# Fitting a nanobody to a helix-turn-helix protein

A patch of exposed helices offers a binder greasy side chains to cover, but they come mixed with polar groups that lose their water when buried. How do you cover the first without stranding the second? That is the problem posed by this site on a DNA-binding helix-turn-helix protein from Peptacetobacter hiranonis. Every structure and every effect on binding described here comes from computation, and none from experiment.

The target sequence, possibly one domain of the protein: MEVQILKNEKLKRLRLRNGFTQESLANKANMKPSTYVKKENGITKFTVEEAFIISQILGCRIEDIFLNTKQPNGYKKEGN

The starting nanobody: QVQLVESGGGLVQAGGSLRLSCAASGRSFSDYSFGWFRQAPGKERDIVAAIMRTRDSIYYADSVKGRFTISRDNAKNTVYLQMNSLKPEDTAVYYCNAIDPGGRNSPIKMSWGQGTQVTVSS

The two are predicted to dock like this:
């Protein structure tokens, strides 16, 4: 059985609407692309400061950057 | 580049109020988003409130919701933090922060003020 991490699909849609790849948004935000990819994929959490920066780049609310869905996809792991 | 100068800090009794000001200099004040951060002794700097370059989006940390109000005055190039019902745990150095979005392909730049001390006595 595979444990699924909830991906931040809202952030992905906001990023794409603004014309960013994950690499170009990471670079714009002064983050390593690998770090950004993990955070968008829900593997690690954004800090509040990172969320502030990304929300200003994307023109959205800080709350829109946080993963706010607690929806398990088949097995036990609940995200942070 | 924007330069930021905070003022309005001081010593106040618990339950009291202070208004912090962050005077910004430089072009395009209305294009910047601003935040207030604070750093208590022995703790990391943390965000308190933020106001987007559009006025439609304001953020407050849970610990200050209902007590603090962030606002901006584009005519005076100034951001404010009205702090009411102050508690001893609000004691910290308060920093103003601005985000300059820069060009689309350039990294953003964050500018920080030097900070203003707020001390809330019980």
């Amino acid at each position: 059985m595979e444990v699924q991490i909830l991906k931040n699909e809202k952030l992905k849609r906001l990023r794409l609407r603004n014309g960013f790849t994950q690499e170009s948004l990471a670079n714009k935000a002064n983050m390593k692309p690998s770090t950004y990819v993990k955070k968008e994929n829900g593997i690690t959490k954004f800090t509040v400061e990172e969320a502030f920066i990304i929300s200003q780049i994307l023109g959205c609310r800080i709350e829109d950057i946080f993963l706010n869905t607690k929806q398990p996809n088949g097995y036990k792991k609940e995200g942070n | 580049q924007v330069q930021l100068v905070e003022s309005g800090g001081g010593l106040v009794q618990a339950g009291g109020s202070l208004r912090l000001s962050c005077a910004a200099s430089g072009r395009s004040f209305s294009d910047y988003s601003f935040g207030w951060f604070r750093q208590a002794p022995g703790k990391e700097r943390d965000i308190v409130a933020a106001i987007m370059r559009t006025r439609d989006s304001i953020y407050y940390a849970d610990s200050v919701k209902g007590r603090f109000t962030i606002s901006r005055d584009n005519a005076k190039n100034t951001v404010y933090l009205q702090m009411n019902s102050l508690k001893p745990e609000d004691t910290a150095v308060y920093y103003c922060n601005a985000i300059d979005p820069g060009g689309r392909n350039s990294p953003i730049k964050m500018s920080w003020g030097q900070g203003t001390q707020v001390t809330v006595s019980s």

Residues are numbered sequentially along each chain, without an antibody numbering scheme. At the start, the binder's F37, I47, A50 and I99 gather around target F52, S33 hydrogen-bonds to target Q56, and Y59 rests against target I62. The CDR3 loop uses its backbone to hydrogen-bond with target K28 and N30. Each candidate makes substitutions in the binder and is compared with the best design so far.

## CDR2 and the CDR3 backbone

R53W+S106Q scores about level with the starting design, which stays in place. In CDR2, the tryptophan only grazes target Q56, as the arginine did. In CDR3, the glutamine keeps the serine's hydrogen bond to target K28, a backbone bond that needs no particular side chain. Elsewhere, the framework gains contact with target V48 and E49, while binder R104 lets go of target G19 and F20.

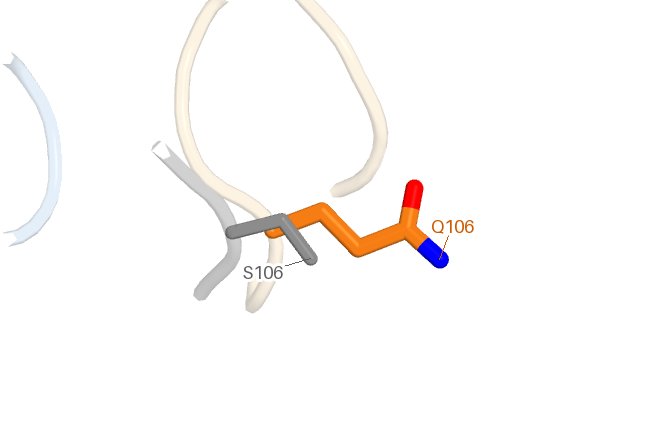
S106Q, with the old binder laid onto the new pose and no target residue near enough to draw; close-ups show old side chains in gray, new ones in orange and target residues in blue. Only one of the repeated predictions is pictured each time, with dashes for its possible hydrogen bonds; only those that persist from model to model count as bonds in the text.

R53W+I108V is predicted to strengthen binding and becomes the best design so far. This time W53 lies against target Q56. The smaller V108 keeps the backbone pairing with target K28 and the contacts with target I53 and I57, and now nestles against K28 too, though the hydrogen bond to target N30 goes. Valine may fit this spot more neatly, but neither substitution is tested alone.

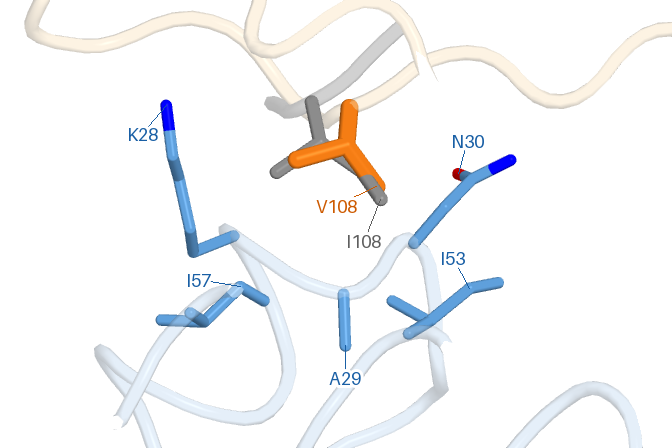
I108V beside target K28, A29, N30, I53 and I57.

## The helical face around target F52 and I62

Y59V+I99G scores far below the best design so far, and its position on the target is uncertain. Binder Y59 in CDR2 had covered target I62 and E63, and I99 in CDR3 had touched target F52, I53 and Q56. Valine has less reach than tyrosine and glycine has no side chain, so the pair probably strips away hydrophobic contact in both places.

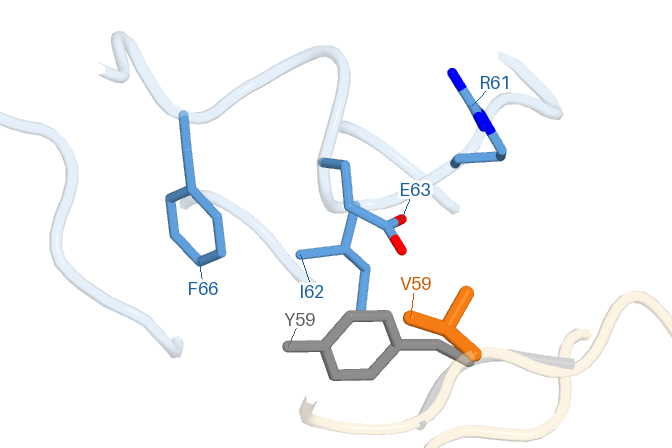
Y59V laid onto the earlier pose, near target R61, I62, E63 and F66.

With W53E+Y59I, predicted binding weakens and no reliable pose emerges. Glutamate puts a charge where tryptophan lay against target Q56, and isoleucine replaces the flat ring over target I62 and E63 with a shorter, branched group. Either could be responsible.

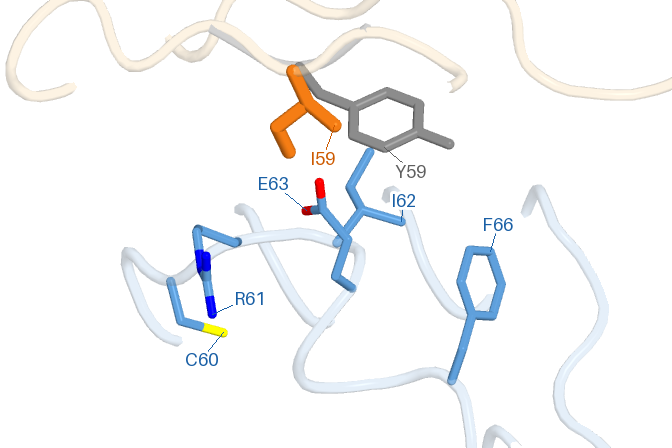
Y59I laid onto the earlier pose, near target C60, R61, I62, E63 and F66.

I99L+P107R leaves predicted binding essentially unchanged and is not kept. Leucine meets target F52, I53 and Q56 just as isoleucine did, suggesting that a similar hydrophobe serves here. Where the CDR3 proline simply touched target N30, arginine adds hydrogen bonds to N30 and the backbone of target N27. Binder R104 also regains its contacts around target F20, yet these additions bring no net benefit.

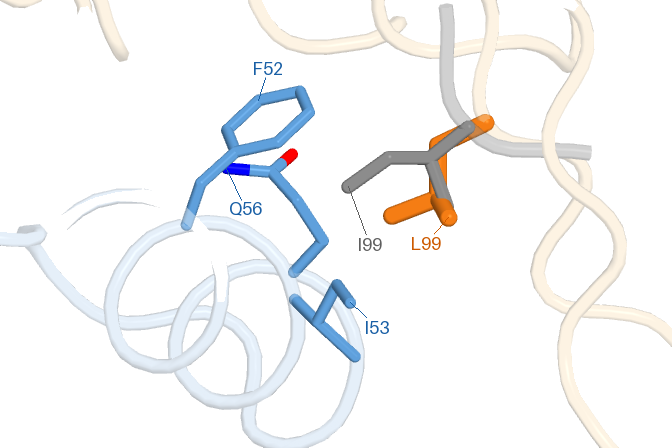
I99L beside target F52, I53 and Q56.

S33F+M52K is predicted to weaken binding. Binder S33 in CDR1 had touched target F52 and hydrogen-bonded to Q56; phenylalanine still touches Q56 but cannot make that bond. In CDR2, lysine only skims Q56 and target G59, whereas methionine sat against Q56. Binder I99 loses Q56 as well, so a poorer fit around this glutamine is a plausible cause.

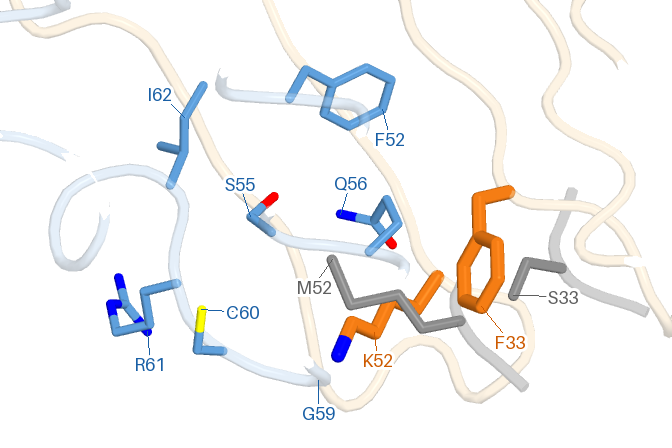
M52K and S33F among target F52, S55, Q56, G59, C60, R61 and I62.

A large drop in predicted binding follows S33Q+N97Y, and the pose becomes doubtful. Glutamine can hydrogen-bond, but it is much longer than the serine that reached target Q56. Tyrosine adds a bulky ring at a CDR3 position where asparagine only brushed target F52. Crowding is one possible explanation.

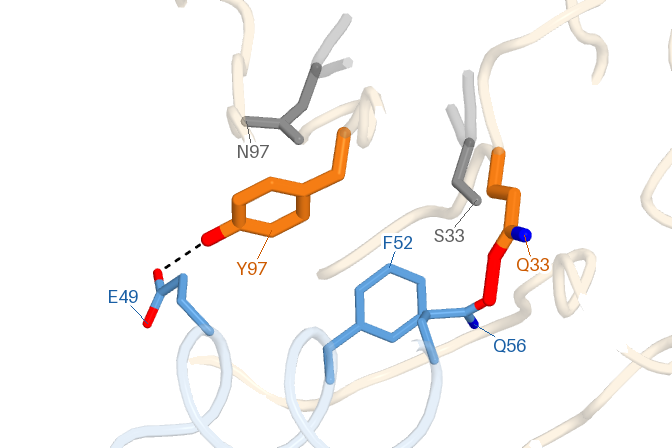
S33Q and N97Y near target E49, F52 and Q56.

S33L+M110D scores below the best design so far, with no dependable placement on the target. Leucine removes the hydroxyl that bonded to target Q56. Aspartate replaces a CDR3 methionine that lay against target E49 and I53, and its negative charge may be repelled by that glutamate.

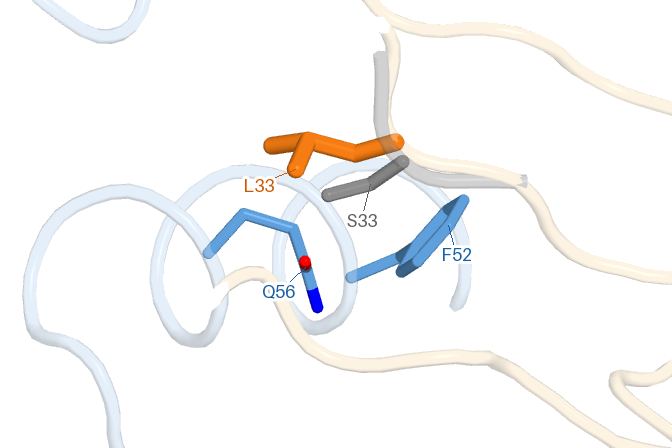
S33L laid onto the earlier pose, near target F52 and Q56.

For G35L+Y59N, binding is predicted to weaken sharply, and the complex cannot be modelled with confidence. Binder G35 in CDR1 had only faint contact with target F52, but that need not mean there is room for leucine. Asparagine, meanwhile, offers a small polar group where tyrosine covered the greasy target I62.

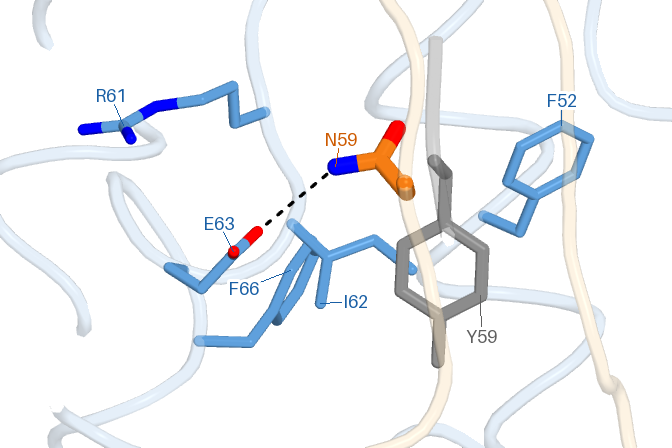
Y59N near target F52, R61, I62, E63 and F66.

## The CDR3 loop at target K28 and the neighbouring face

G103P+R104P scores above the best design so far and takes its place. P103 keeps the glycine's backbone hydrogen bond to target K28, and P104 stays at the fringe of K28, as the arginine did. Binder V108 even loses touch with target I53, so the contacts do not explain the gain. Prolines restrict backbone motion and may hold the loop in a shape suited to binding.

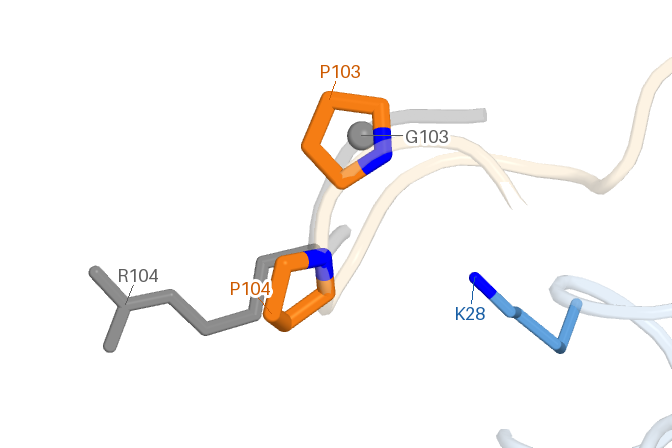
G103P and R104P beside target K28.

G35H+G102K is predicted to weaken binding greatly, leaving no trustworthy pose. The two glycines had only brushed the target, G35 at F52 and G102 at K28. Histidine may crowd the first site, while lysine brings a positive charge near the target's lysine and limits how the loop can bend.

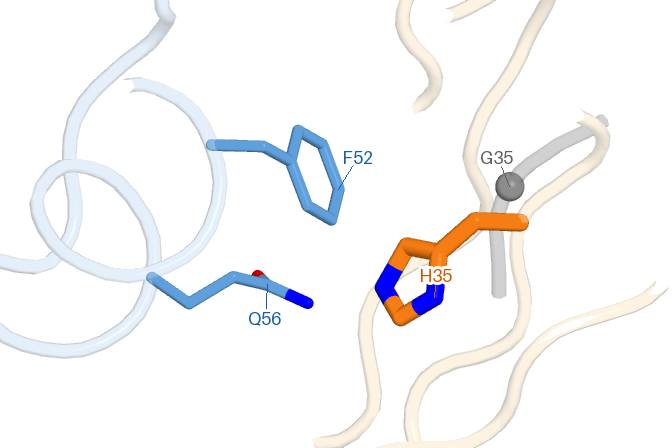
G35H near target F52 and Q56.

S33D+Y59F also lands far below the best design so far, with an uncertain pose. Aspartate swaps the hydroxyl at target Q56 for a charged group that is costly to bury. Phenylalanine keeps the ring that met target I62 and E63 but lacks its hydroxyl. Although that change looks mild, the pair cannot tell us whether it is tolerated.

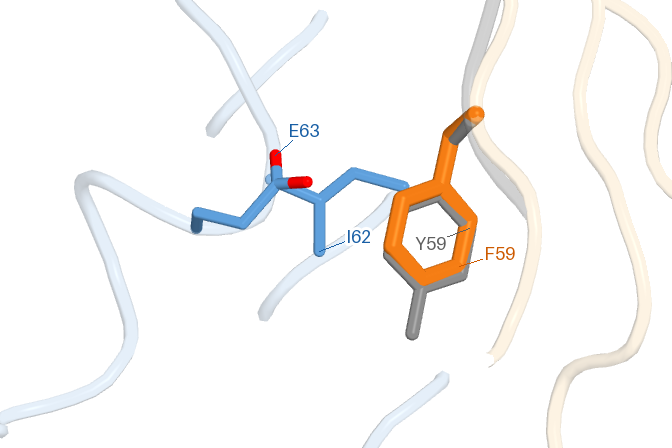
Y59F laid onto the earlier pose, near target I62 and E63.

Predicted binding weakens with G35I+S106Y. Y106 preserves the backbone hydrogen bond to target K28, while I35 reaches target E49 instead of grazing F52. The binder shifts: F37 loses target V48 and F52, and S33 no longer sits snugly against Q56. New contacts from binder D31, M52 and W53 evidently do not compensate. As with leucine and histidine, bulk at position 35 may prevent the original seating.

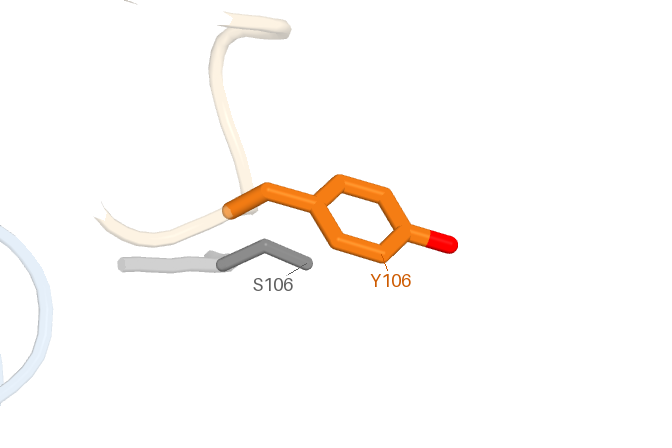
S106Y, with no target residue near enough to draw.

## CDR2 and the rim near target Q56 and G59

M52S is predicted to strengthen binding and is carried forward. Methionine had pressed against target Q56 and G59, whereas serine only just reaches Q56. At the same time, binder Y59 gains contact with target F66. This substitution stands alone, so the credit is its own; a smaller side chain may let CDR2 settle more comfortably.

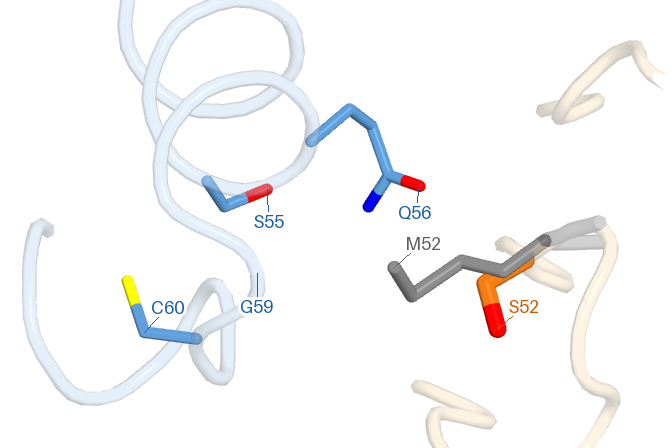
M52S beside target S55, Q56, G59 and C60.

S57R+P101V scores above that design and becomes the best design so far. Binder S57 had no consistent partner, but the long arginine reaches target C60 and hydrogen-bonds to the backbone of target G59. In CDR3, valine keeps the proline's backbone bond to target K28 and adds contact with Q56, which I99 gives up. Binder G102 also gains a backbone bond to K28. Both substitutions could contribute.

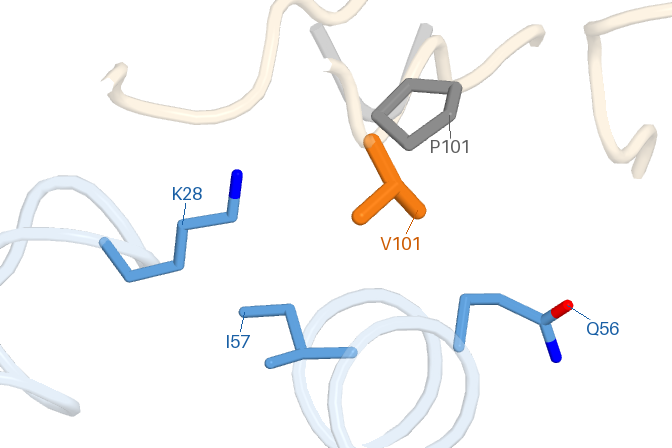
P101V beside target K28, Q56 and I57.

S52I+R57S is predicted to weaken binding by a wide margin. Isoleucine restores closer contact with target Q56, while the return to serine at 57 removes the contacts with target G59 and C60. Losing the arginine may hurt, and so may renewed bulk at 52, which would fit the results with methionine and lysine.

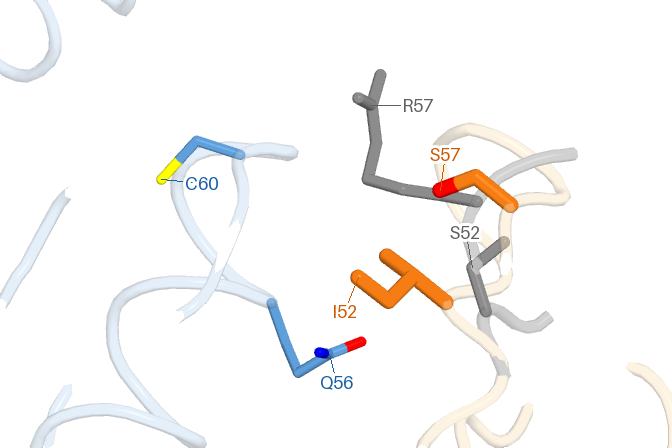
R57S and S52I near target Q56 and C60, with the old binder laid onto the new pose.

## The edges of CDR2 and CDR3

With R55G+M110S, predicted binding strengthens, and both substitutions are kept. Neither arginine nor glycine at CDR2 position 55 holds a lasting contact with the target. Serine at 110 gives up the methionine's contact with target I53 and adds none. The contacts leave this gain unexplained, though glycine might ease a turn in CDR2.

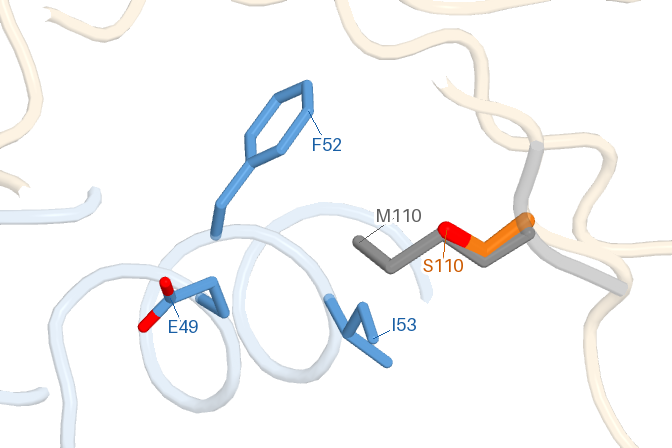
M110S near target E49, F52 and I53.

P107L makes no appreciable difference to predicted binding and is set aside. Proline had lightly touched target N27, K28 and N30, and leucine lies more firmly against K28. However, the backbone hydrogen bonds from binder G102 to K28 and from V108 to N30 disappear, perhaps cancelling the benefit.

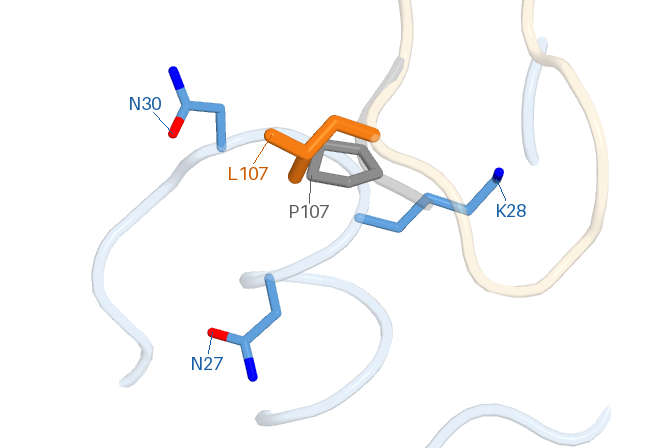
P107L beside target N27, K28 and N30.

## The whole interface

The best design overall carries M52S+R53W+R55G+S57R+P101V+G103P+R104P+I108V+M110S. It scores far above the starting nanobody, and its interface is predicted with confidence.

The final sequence: QVQLVESGGGLVQAGGSLRLSCAASGRSFSDYSFGWFRQAPGKERDIVAAISWTGDRIYYADSVKGRFTISRDNAKNTVYLQMNSLKPEDTAVYYCNAIDVGPPNSPVKSSWGQGTQVTVSS

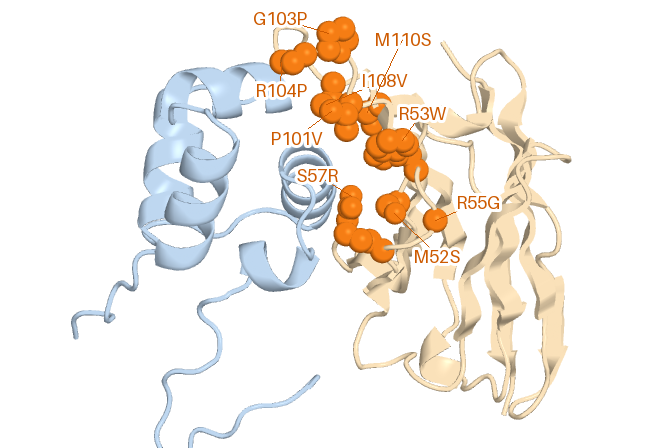
The final complex, with the target in pale blue, the binder in pale orange and side chains that differ from the start as orange spheres.

## What this target wants

The predictions favor a hydrophobic cover for target V48, F52 and I53, supplied by binder F37, I47, A50 and I99, with W112 against target E49. A mid-sized hydrophobe, isoleucine or leucine, appears to suit position 99. Binder Y59 covers target I62 and E63, and S33 offers a small hydroxyl to target Q56. Every candidate replacing either scores lower, although always with a second substitution present.

At target K28, the favored partner is the CDR3 backbone, through binder positions 101, 102, 103, 106 and 108. Compact valines at 101 and 108 add contact with target I57, and the prolines at 103 and 104 may steady the loop. In CDR2, the predictions favor a small residue at 52 and, less certainly, tryptophan at 53 and a long arginine at 57 reaching target G59.

They argue against bulk at binder positions 33, 35 and 52, against shrinking the hydrophobic side chains at 59 and 99, and tentatively against aspartate near target E49. They also caution against adding contact for its own sake: new contacts at 107 bring no predicted gain, while trimming the side chain at 52 does.